The target is the ribonuclease P protein component from Bacteria; the sequence shown may be one domain of it.

Target sequence: MKRELRLKSSKDFKRVRQDGEIYSHPLVVLFAIQNQLEFTRIGVAAGKTIGNAVTRNKIKRRLRAILTDIHKSLKPGWDILVIARKPSRDASFEGLKEAISGQVLRAGLLANNK

Starting binder, a 94-residue minibinder and the first template: EEESEFIKKIERMSPQENIKFYIEHLEKQIKKYSKKLKKSKDPAERLKIYKRFKRYYRVFDNLLNREPPDSPNMKKIKKYHKILKKILKDYEAQ

Predicted structure:
């Protein structure tokens, strides 16, 4: 995923989680808020309760891979933050993708059916 | 830091507790920005607060439509959905 398509700063992460729309699932929590850009940015987070640094980085890579895969299908102009919950450690890649896609659908973030 | 503490709370909570925690956060923000909206005479500041309340209204509207009717959070969801709807209507009418 191109660097410009990632949430980068703590200010951006904070804005999304403080003022955004929340969609909670047993595996992940999704926050979304409109931005002032012509494209959608993606951020991921996994904190210390998930596990050690290796475990957290593995989960973040899986979340980013899923979000990168669907990015072209997303409406432009949104900042999206996905936070891993502890059960995501043991989820299959397909299960995690299904969880995230479900929250994206609930949030109305898909640009169109094609 | 503040971001790390927020994430730790979200990670430890059940989905229902995540929603409760977030509603409590938005409750504080609504009280804060309602006071600012009452005091402000700057149209640019007032517009920013209005846009913030439109976002919060969407949050509560989505929660109202997606949460189970027997959710322990439903009372606050309905409360703030109604409060925000009135604030937005009052702003839009001026």

Nothing here was measured in an experiment: the structures and the binding outcomes alike are computational predictions.

## Variant 1: E2N and R52K

This variant made two changes, E2N in the binder's N-terminal loop and R52K in its third helix. In terms of predicted binding, the pair was neither a gain nor a loss relative to the template, which stayed as it was. E2 had formed a salt bridge with target K14, whereas N2 made only slight contact with target R17. K52 kept the salt bridge that R52 had made with target D19, as expected when one positive side chain replaces another.

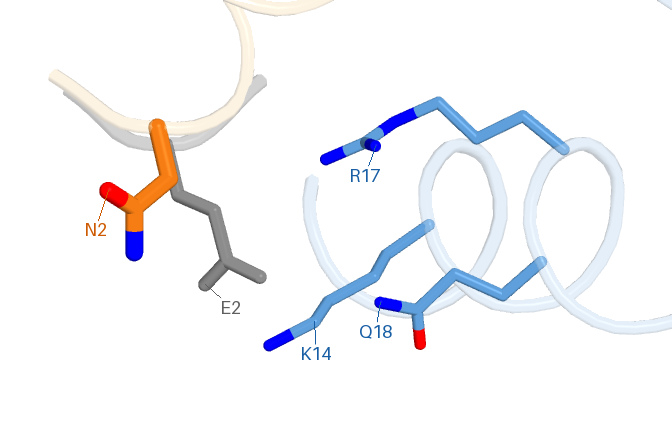
Close-up of E2N, with the old side chain in gray, the new one in orange and target residues K14, R17 and Q18 in blue. Only one of the repeated predictions is pictured each time, with dashes for its possible hydrogen bonds; the text follows the consensus of the predictions, so the two can differ.

## Variant 2: I10L

The change was I10L, in the first helix. Predicted affinity stood about level with that of the template, so I10 was retained. I10 had rested on target V29 and I83, and L10 leaned on target F31 instead. Both side chains are nonpolar and similar in size, which may be why one greasy contact could stand in for another.

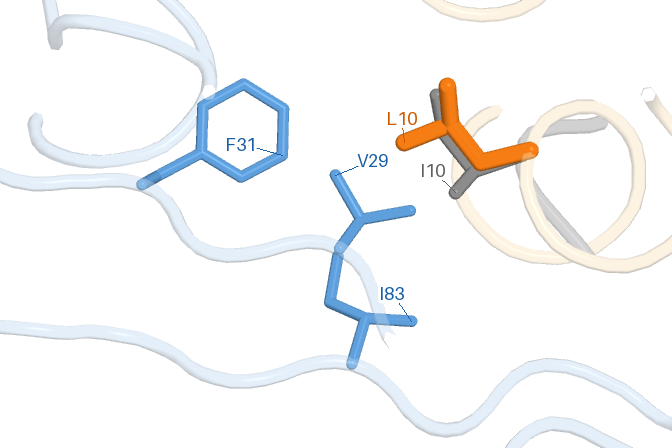
Close-up of I10L beside target residues V29, F31 and I83.

## Variant 3: E11Q

The change was E11Q, one position further along the first helix. Were the binder to take it on, the predicted result would be a large improvement in binding, and Q11 entered the template. E11 had hydrogen-bonded to the backbone of target G47 and to T49, and had lain against G47 and I50. Q11 kept the G47 bond, added one to the backbone of A84, and also touched A46 and I83. E11 had no positively charged partner among its contacts, so a neutral side chain that still hydrogen-bonds probably suited this spot better.

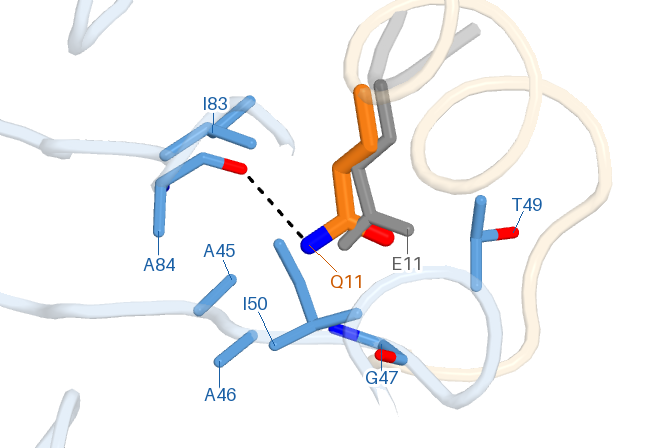
Close-up of E11Q with target residues A45, A46, G47, T49, I50, I83 and A84.

## Variant 4: I7Y and R52N

Two changes came together: I7Y in the first helix and R52N in the third. The pair was predicted to push binding sharply downward, and neither was kept. Y7 still touched target A45 and I83, as I7 had. N52, however, held no steady contact, so the salt bridge from R52 to target D19 was gone. Losing that charge pairing may have contributed, but the variant does not separate it from the effect of the bulkier, more polar Y7.

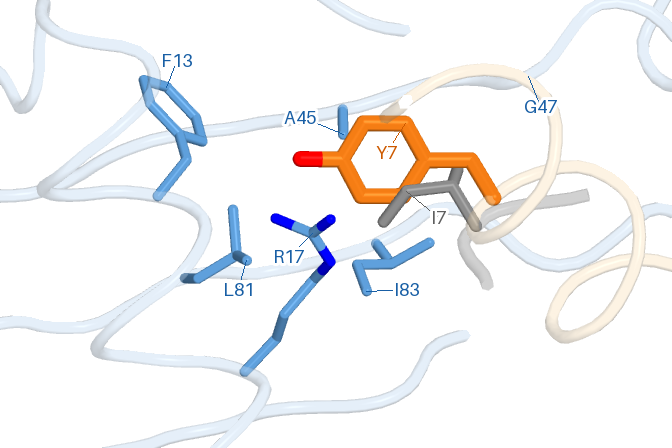
Close-up of I7Y with target residues F13, R17, A45, G47, L81 and I83.

## Variant 5: I7E and L26K

This variant combined I7E in the first helix with L26K in the second. What was modeled appeared to impair binding severely, and the template was unchanged. E7 gave up the nonpolar contacts of I7 with target A45 and I83 for a salt bridge with target R17. K26 gained a hydrogen bond to the backbone of target Q18, which L26 had only grazed. The new polar contacts evidently did not compensate, perhaps because a charged side chain is a poor substitute for a nonpolar one beside A45 and I83.

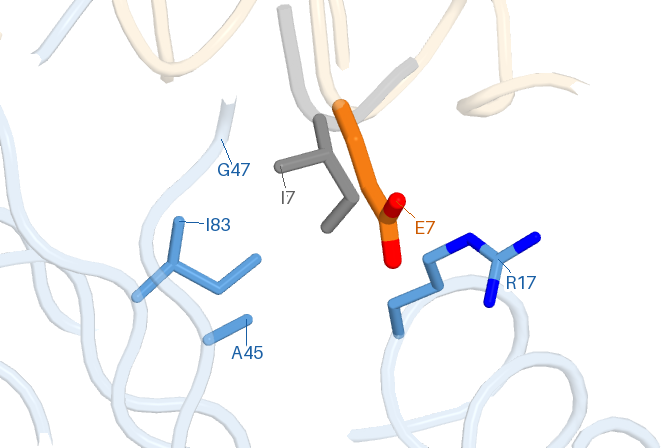
Close-up of I7E with target residues R17, A45, G47 and I83.

## Variant 6: Y22K

The change was Y22K, in the second helix. In terms of predicted binding it was a step backward from the template, and Y22 stayed. K22 preserved the hydrogen bonds to the backbone of target R17, Q18 and G20, and it still touched I22. It lost the contacts Y22 had made with Q18 and F31. Since the hydrogen bonds survived, the missing aromatic ring is the likelier cause.

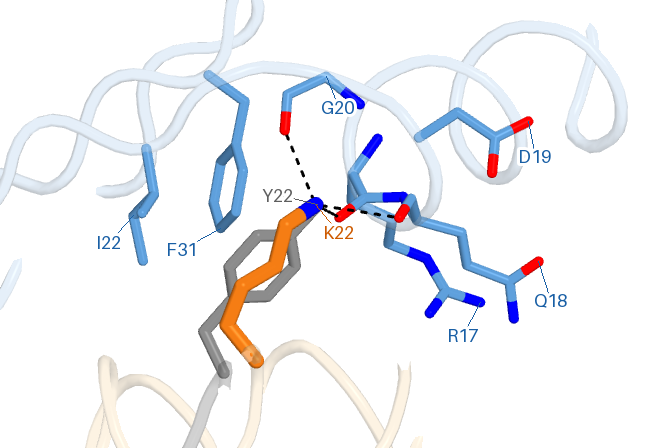
Close-up of Y22K with target residues R17, Q18, D19, G20, I22 and F31.

## Variant 7: E3R, F6Y and R66E

Three changes were made: E3R in the N-terminal loop, F6Y in the first helix and R66E in the third. Predicted affinity fell far below that of the template, which was kept. The binder also settled in a different pose. R3 lost E3's contact with target K48, and Y6 left R17 and F31 for S10, F13 and K14, with a hydrogen bond to R17. E66 formed a salt bridge with target R106. With the whole pose altered, no single change can be blamed.

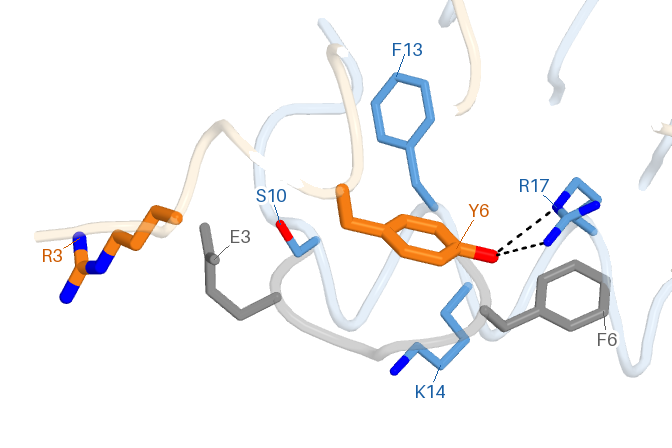
Close-up of F6Y and E3R, the old binder laid onto the new pose, with target residues S10, F13, K14 and R17.

## Variant 8: S4E, R12D and R58Y

The changes were S4E in the loop, R12D in the first helix and R58Y in the third. Were the binder to adopt all three, the predicted result would be a loss of binding, so none was carried forward. E4 formed a salt bridge with target K48, and D12 formed one with K86 plus a hydrogen bond to T49. Y58, like R58, made only passing contact with E21. Elsewhere, binder E2 moved from target A45 and K60 to K14. The contacts do not show why the combination fell short.

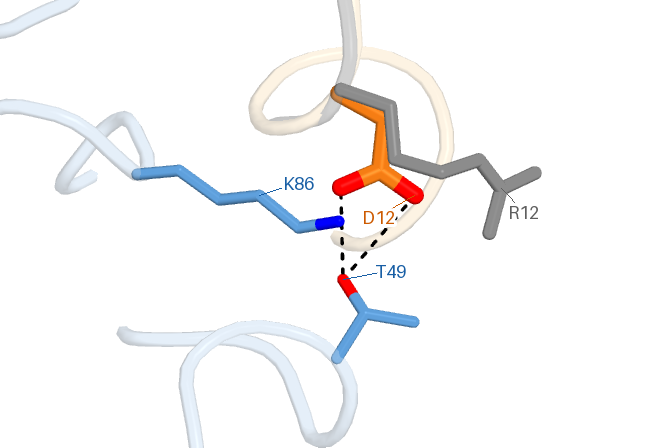
Close-up of R12D with target residues T49 and K86.

## Variant 9: E2M and Q11E

This variant paired E2M in the loop with Q11E, which restored the starting residue in the first helix. The pair was predicted to push binding far downward, and the template kept E2 and Q11. M2 lost the salt bridge with target K60 and the contact with A45, touching S10 instead. E11 regained its hydrogen bond to T49 but lost the one to the backbone of A84, along with contacts to A46 and I83. This agrees with the earlier gain from E11Q, though E2M may have added to the loss.

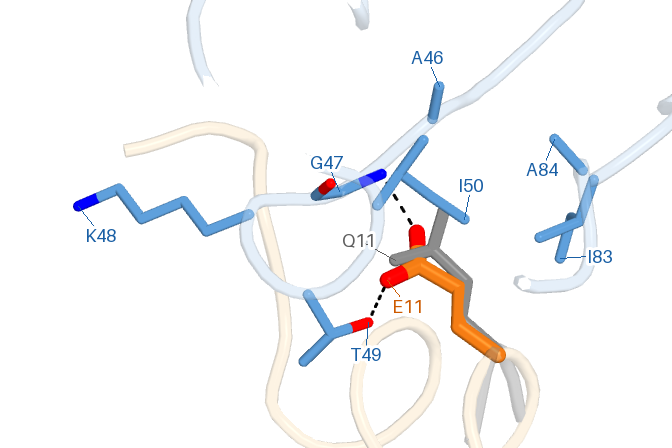
Close-up of Q11E with target residues A46, G47, K48, T49, I50, I83 and A84.

## Variant 10: E3I and V59F

Here E3I in the N-terminal loop accompanied V59F in the third helix. In terms of predicted binding, the pair was a long step backward from the template, and both were dropped. In the template, E3 lay against target K48 and V59 against E21. The model gave no reliable placement for this variant, so its contacts cannot be read, nor can the two changes be told apart.

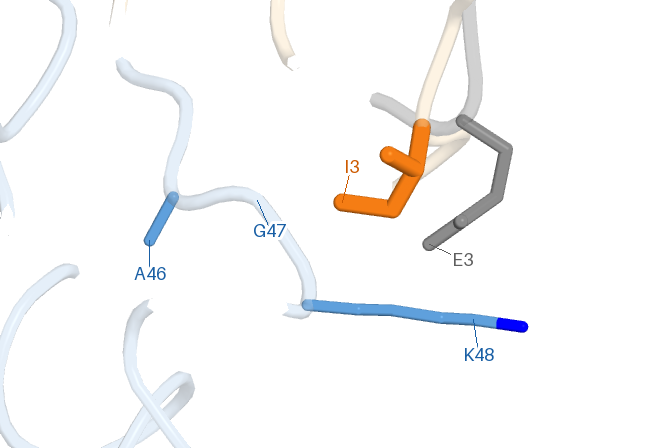
Close-up of E3I with target residues A46, G47 and K48.

## Variant 11: N18Q and L63M

The changes were N18Q in the second helix and L63M in the third. What was modeled appeared to impair binding severely, and the template stood. N18 had hydrogen-bonded to target S24 and R85. The longer Q18 kept the bond to S24, lost the one to R85 and touched V29. M63 lost L63's slight contact with I22. The lost R85 bond may matter, but L63M was not tested apart from it.

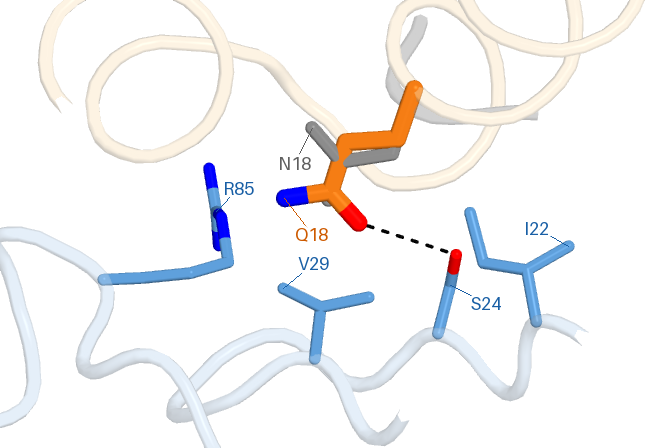
Close-up of N18Q with target residues I22, S24, V29 and R85.

## Variant 12: I10M and R12N

Two changes in the first helix came together, I10M and R12N. Predicted affinity rose above that of the template, and both were carried forward. M10 moved from target V29 and I83 to F31, much as L10 had. N12 replaced R12's contact with T49 by a hydrogen bond to the same residue. An uncharged polar side chain can pair well with a threonine, but the gain belongs to the pair, not to either change alone.

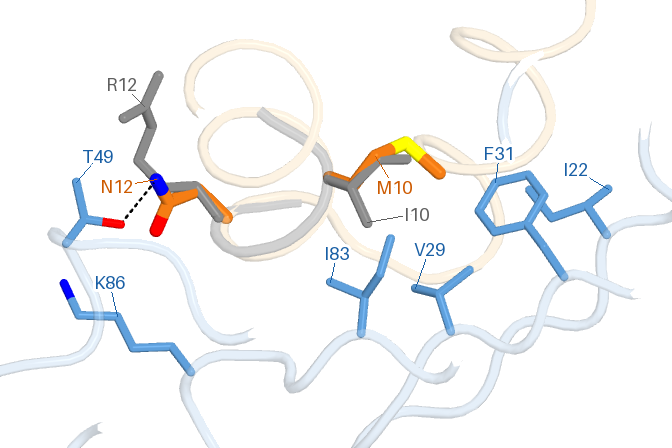
Close-up of I10M and R12N with target residues I22, V29, F31, T49, I83 and K86.

## Variant 13: M13Q, I23V and V59I

Three changes were made: M13Q in the loop after the first helix, I23V in the second helix and V59I in the third. Their consequence for complex formation was a predicted gain, and all three joined the template. Q13 kept the hydrogen bond that the binder's backbone made to target R85, and position 23 had no steady contact before or after. I59 added target G20 to the existing contact with E21, as a slightly larger nonpolar side chain might. The variant alone does not say which change mattered.

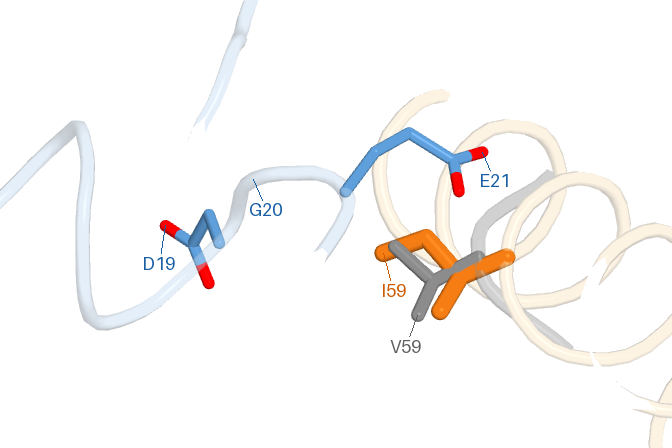
Close-up of V59I with target residues D19, G20 and E21.

## Variant 14: Y22K

The change was Y22K again, now in the updated template. Were the binder to take it on, the predicted result would be a large loss of binding, so Y22 stayed. K22 still hydrogen-bonded to the backbone of target R17, Q18 and G20, and touched I22. The bond to the backbone of D19 disappeared, as did the contacts with R17, Q18 and F31. Losing the aromatic ring again looks like the likeliest reason.

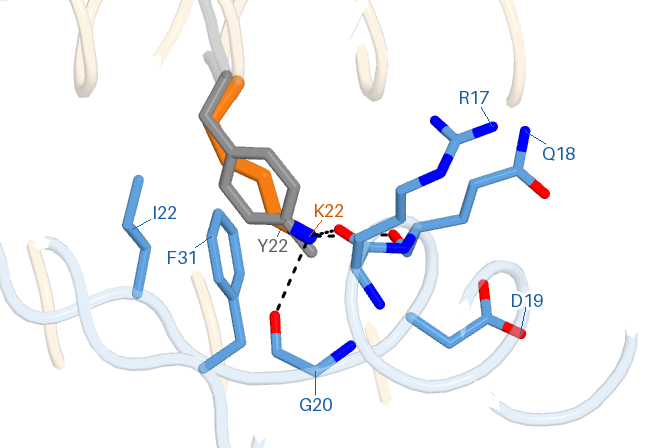
Close-up of Y22K in the updated template with target residues R17, Q18, D19, G20, I22 and F31.

## Variant 15: F6E

The change was F6E, in the first helix. It was predicted to push binding far downward, and F6 was retained. F6 had rested on target R17 and F31. E6 formed a salt bridge with R17 and a hydrogen bond to Q18, but lost F31, and nearby M10 let go of I22, V29 and I83. The charge pairing probably could not make up for the lost nonpolar contact.

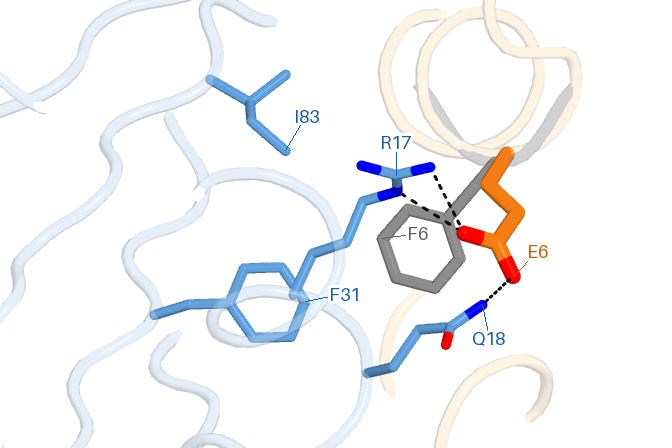
Close-up of F6E with target residues R17, Q18, F31 and I83.

## Variant 16: N18D and H25Q

Two changes in the second helix were combined, N18D and H25Q. In terms of predicted binding, they were a large step backward from the template, which was unchanged. D18 kept the hydrogen bond to target S24 and gained a salt bridge with R85. Q25 lost H25's contact with Q18, including a hydrogen bond to its backbone. That loss may have contributed, but the two changes cannot be separated here.

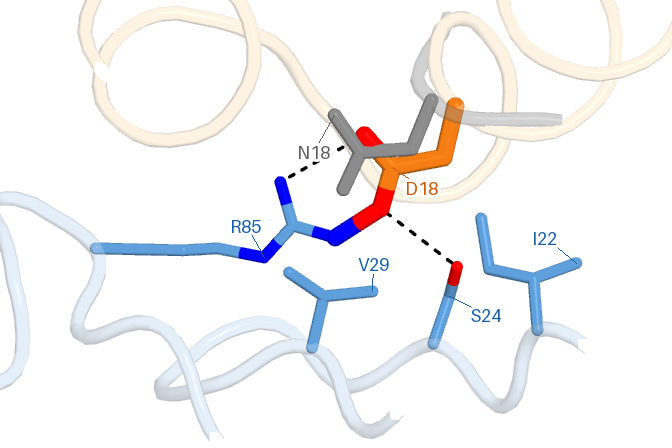
Close-up of N18D with target residues I22, S24, V29 and R85.

## Variant 17: I59V

The change was I59V, which returned this third-helix position to its starting residue. It appeared to leave predicted binding about unaffected, and the template kept I59. V59 still touched target E21 but no longer G20. Both side chains are nonpolar and close in size, so either may serve. The result also suggests that V59I contributed little to the gain of the variant that introduced it.

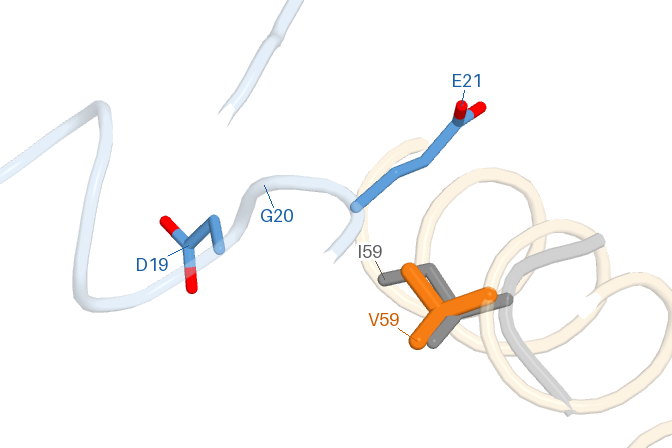
Close-up of I59V with target residues D19, G20 and E21.

## Variant 18: F6Y

The change was F6Y, this time on its own. Predicted affinity stood far below that of the template, and F6 was kept. Y6 still touched target R17 and hydrogen-bonded to its backbone, but it lost F31, while M10 lost I22 and V29. Tyrosine keeps the ring and adds a polar hydroxyl, which may fit poorly in this nonpolar part of the contact.

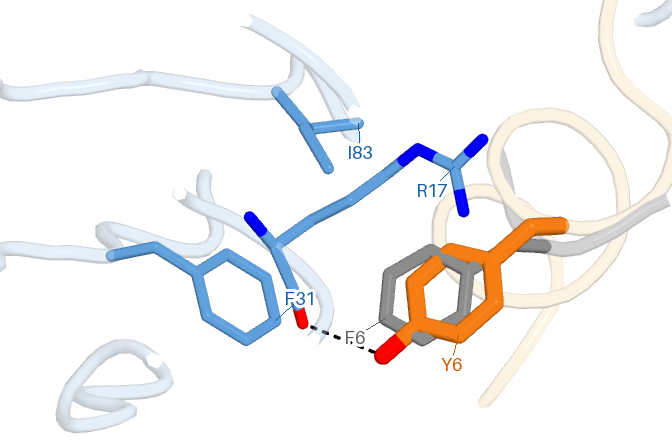
Close-up of F6Y with target residues R17, F31 and I83.

## Variant 19: K8E and N18D

The changes were K8E in the first helix and N18D in the second. The consequence for complex formation was a large predicted loss, and neither was adopted. E8 hydrogen-bonded to T49 and to the backbone of target K48 and T49, where K8 had only touched T49. D18 again bonded to S24 and paired with R85. The local contacts grew, so they do not explain the loss, although binder E2 did give up its contacts with A45, A46 and K60.

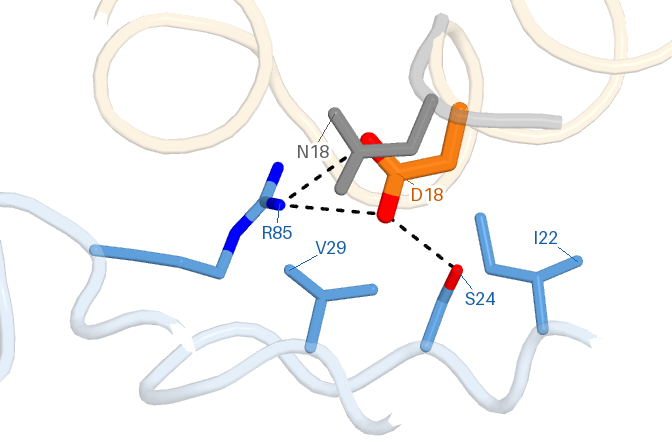
Close-up of N18D, made together with K8E, with target residues I22, S24, V29 and R85.

## The final design

The best design was the template left by variant 13. It carries I10M, E11Q, R12N, M13Q, I23V and V59I, and its predicted binding is far better than that of the starting binder.

Final binder: EEESEFIKKMQNQSPQENIKFYVEHLEKQIKKYSKKLKKSKDPAERLKIYKRFKRYYRIFDNLLNREPPDSPNMKKIKKYHKILKKILKDYEAQ

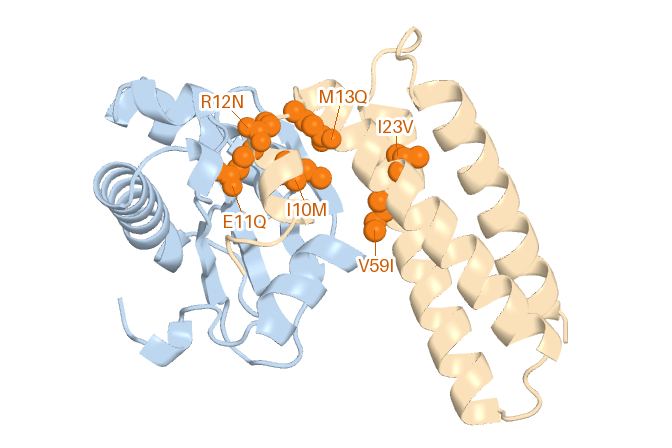
The whole final complex, target in pale blue and binder in pale orange, with the side chains that differ from the start as orange spheres.

## What this target wants from a binder

The predictions favor a first helix that sets nonpolar side chains against the target's strands. Position 6 wants phenylalanine, against target R17 and F31: glutamate and tyrosine each cost much on their own. Position 7 seems to want isoleucine near I83, though both of its replacements were tested in company. Position 10 is more forgiving: leucine matched isoleucine, and methionine arrived within a gaining pair.

Position 11 offers the clearest lesson. Glutamine, neutral but able to hydrogen-bond, was strongly favored over glutamate beside G47 and I50. At position 12, asparagine came with a gain and aspartate with a loss, each alongside other changes.

In the second helix, position 22 wants tyrosine, whose ring meets Q18, I22 and F31; lysine lost ground both times. Asparagine looks best at position 18, near S24, although its replacements never came alone. In the third helix, position 59 accepts valine or isoleucine, and position 52 appears to want a positive charge facing D19, with lysine tolerated.

What to avoid is trading a well-placed nonpolar or aromatic side chain for a charge. The target offers many lysines and arginines, yet new salt bridges with R17, R85 or K86 did not rescue the variants that gained them.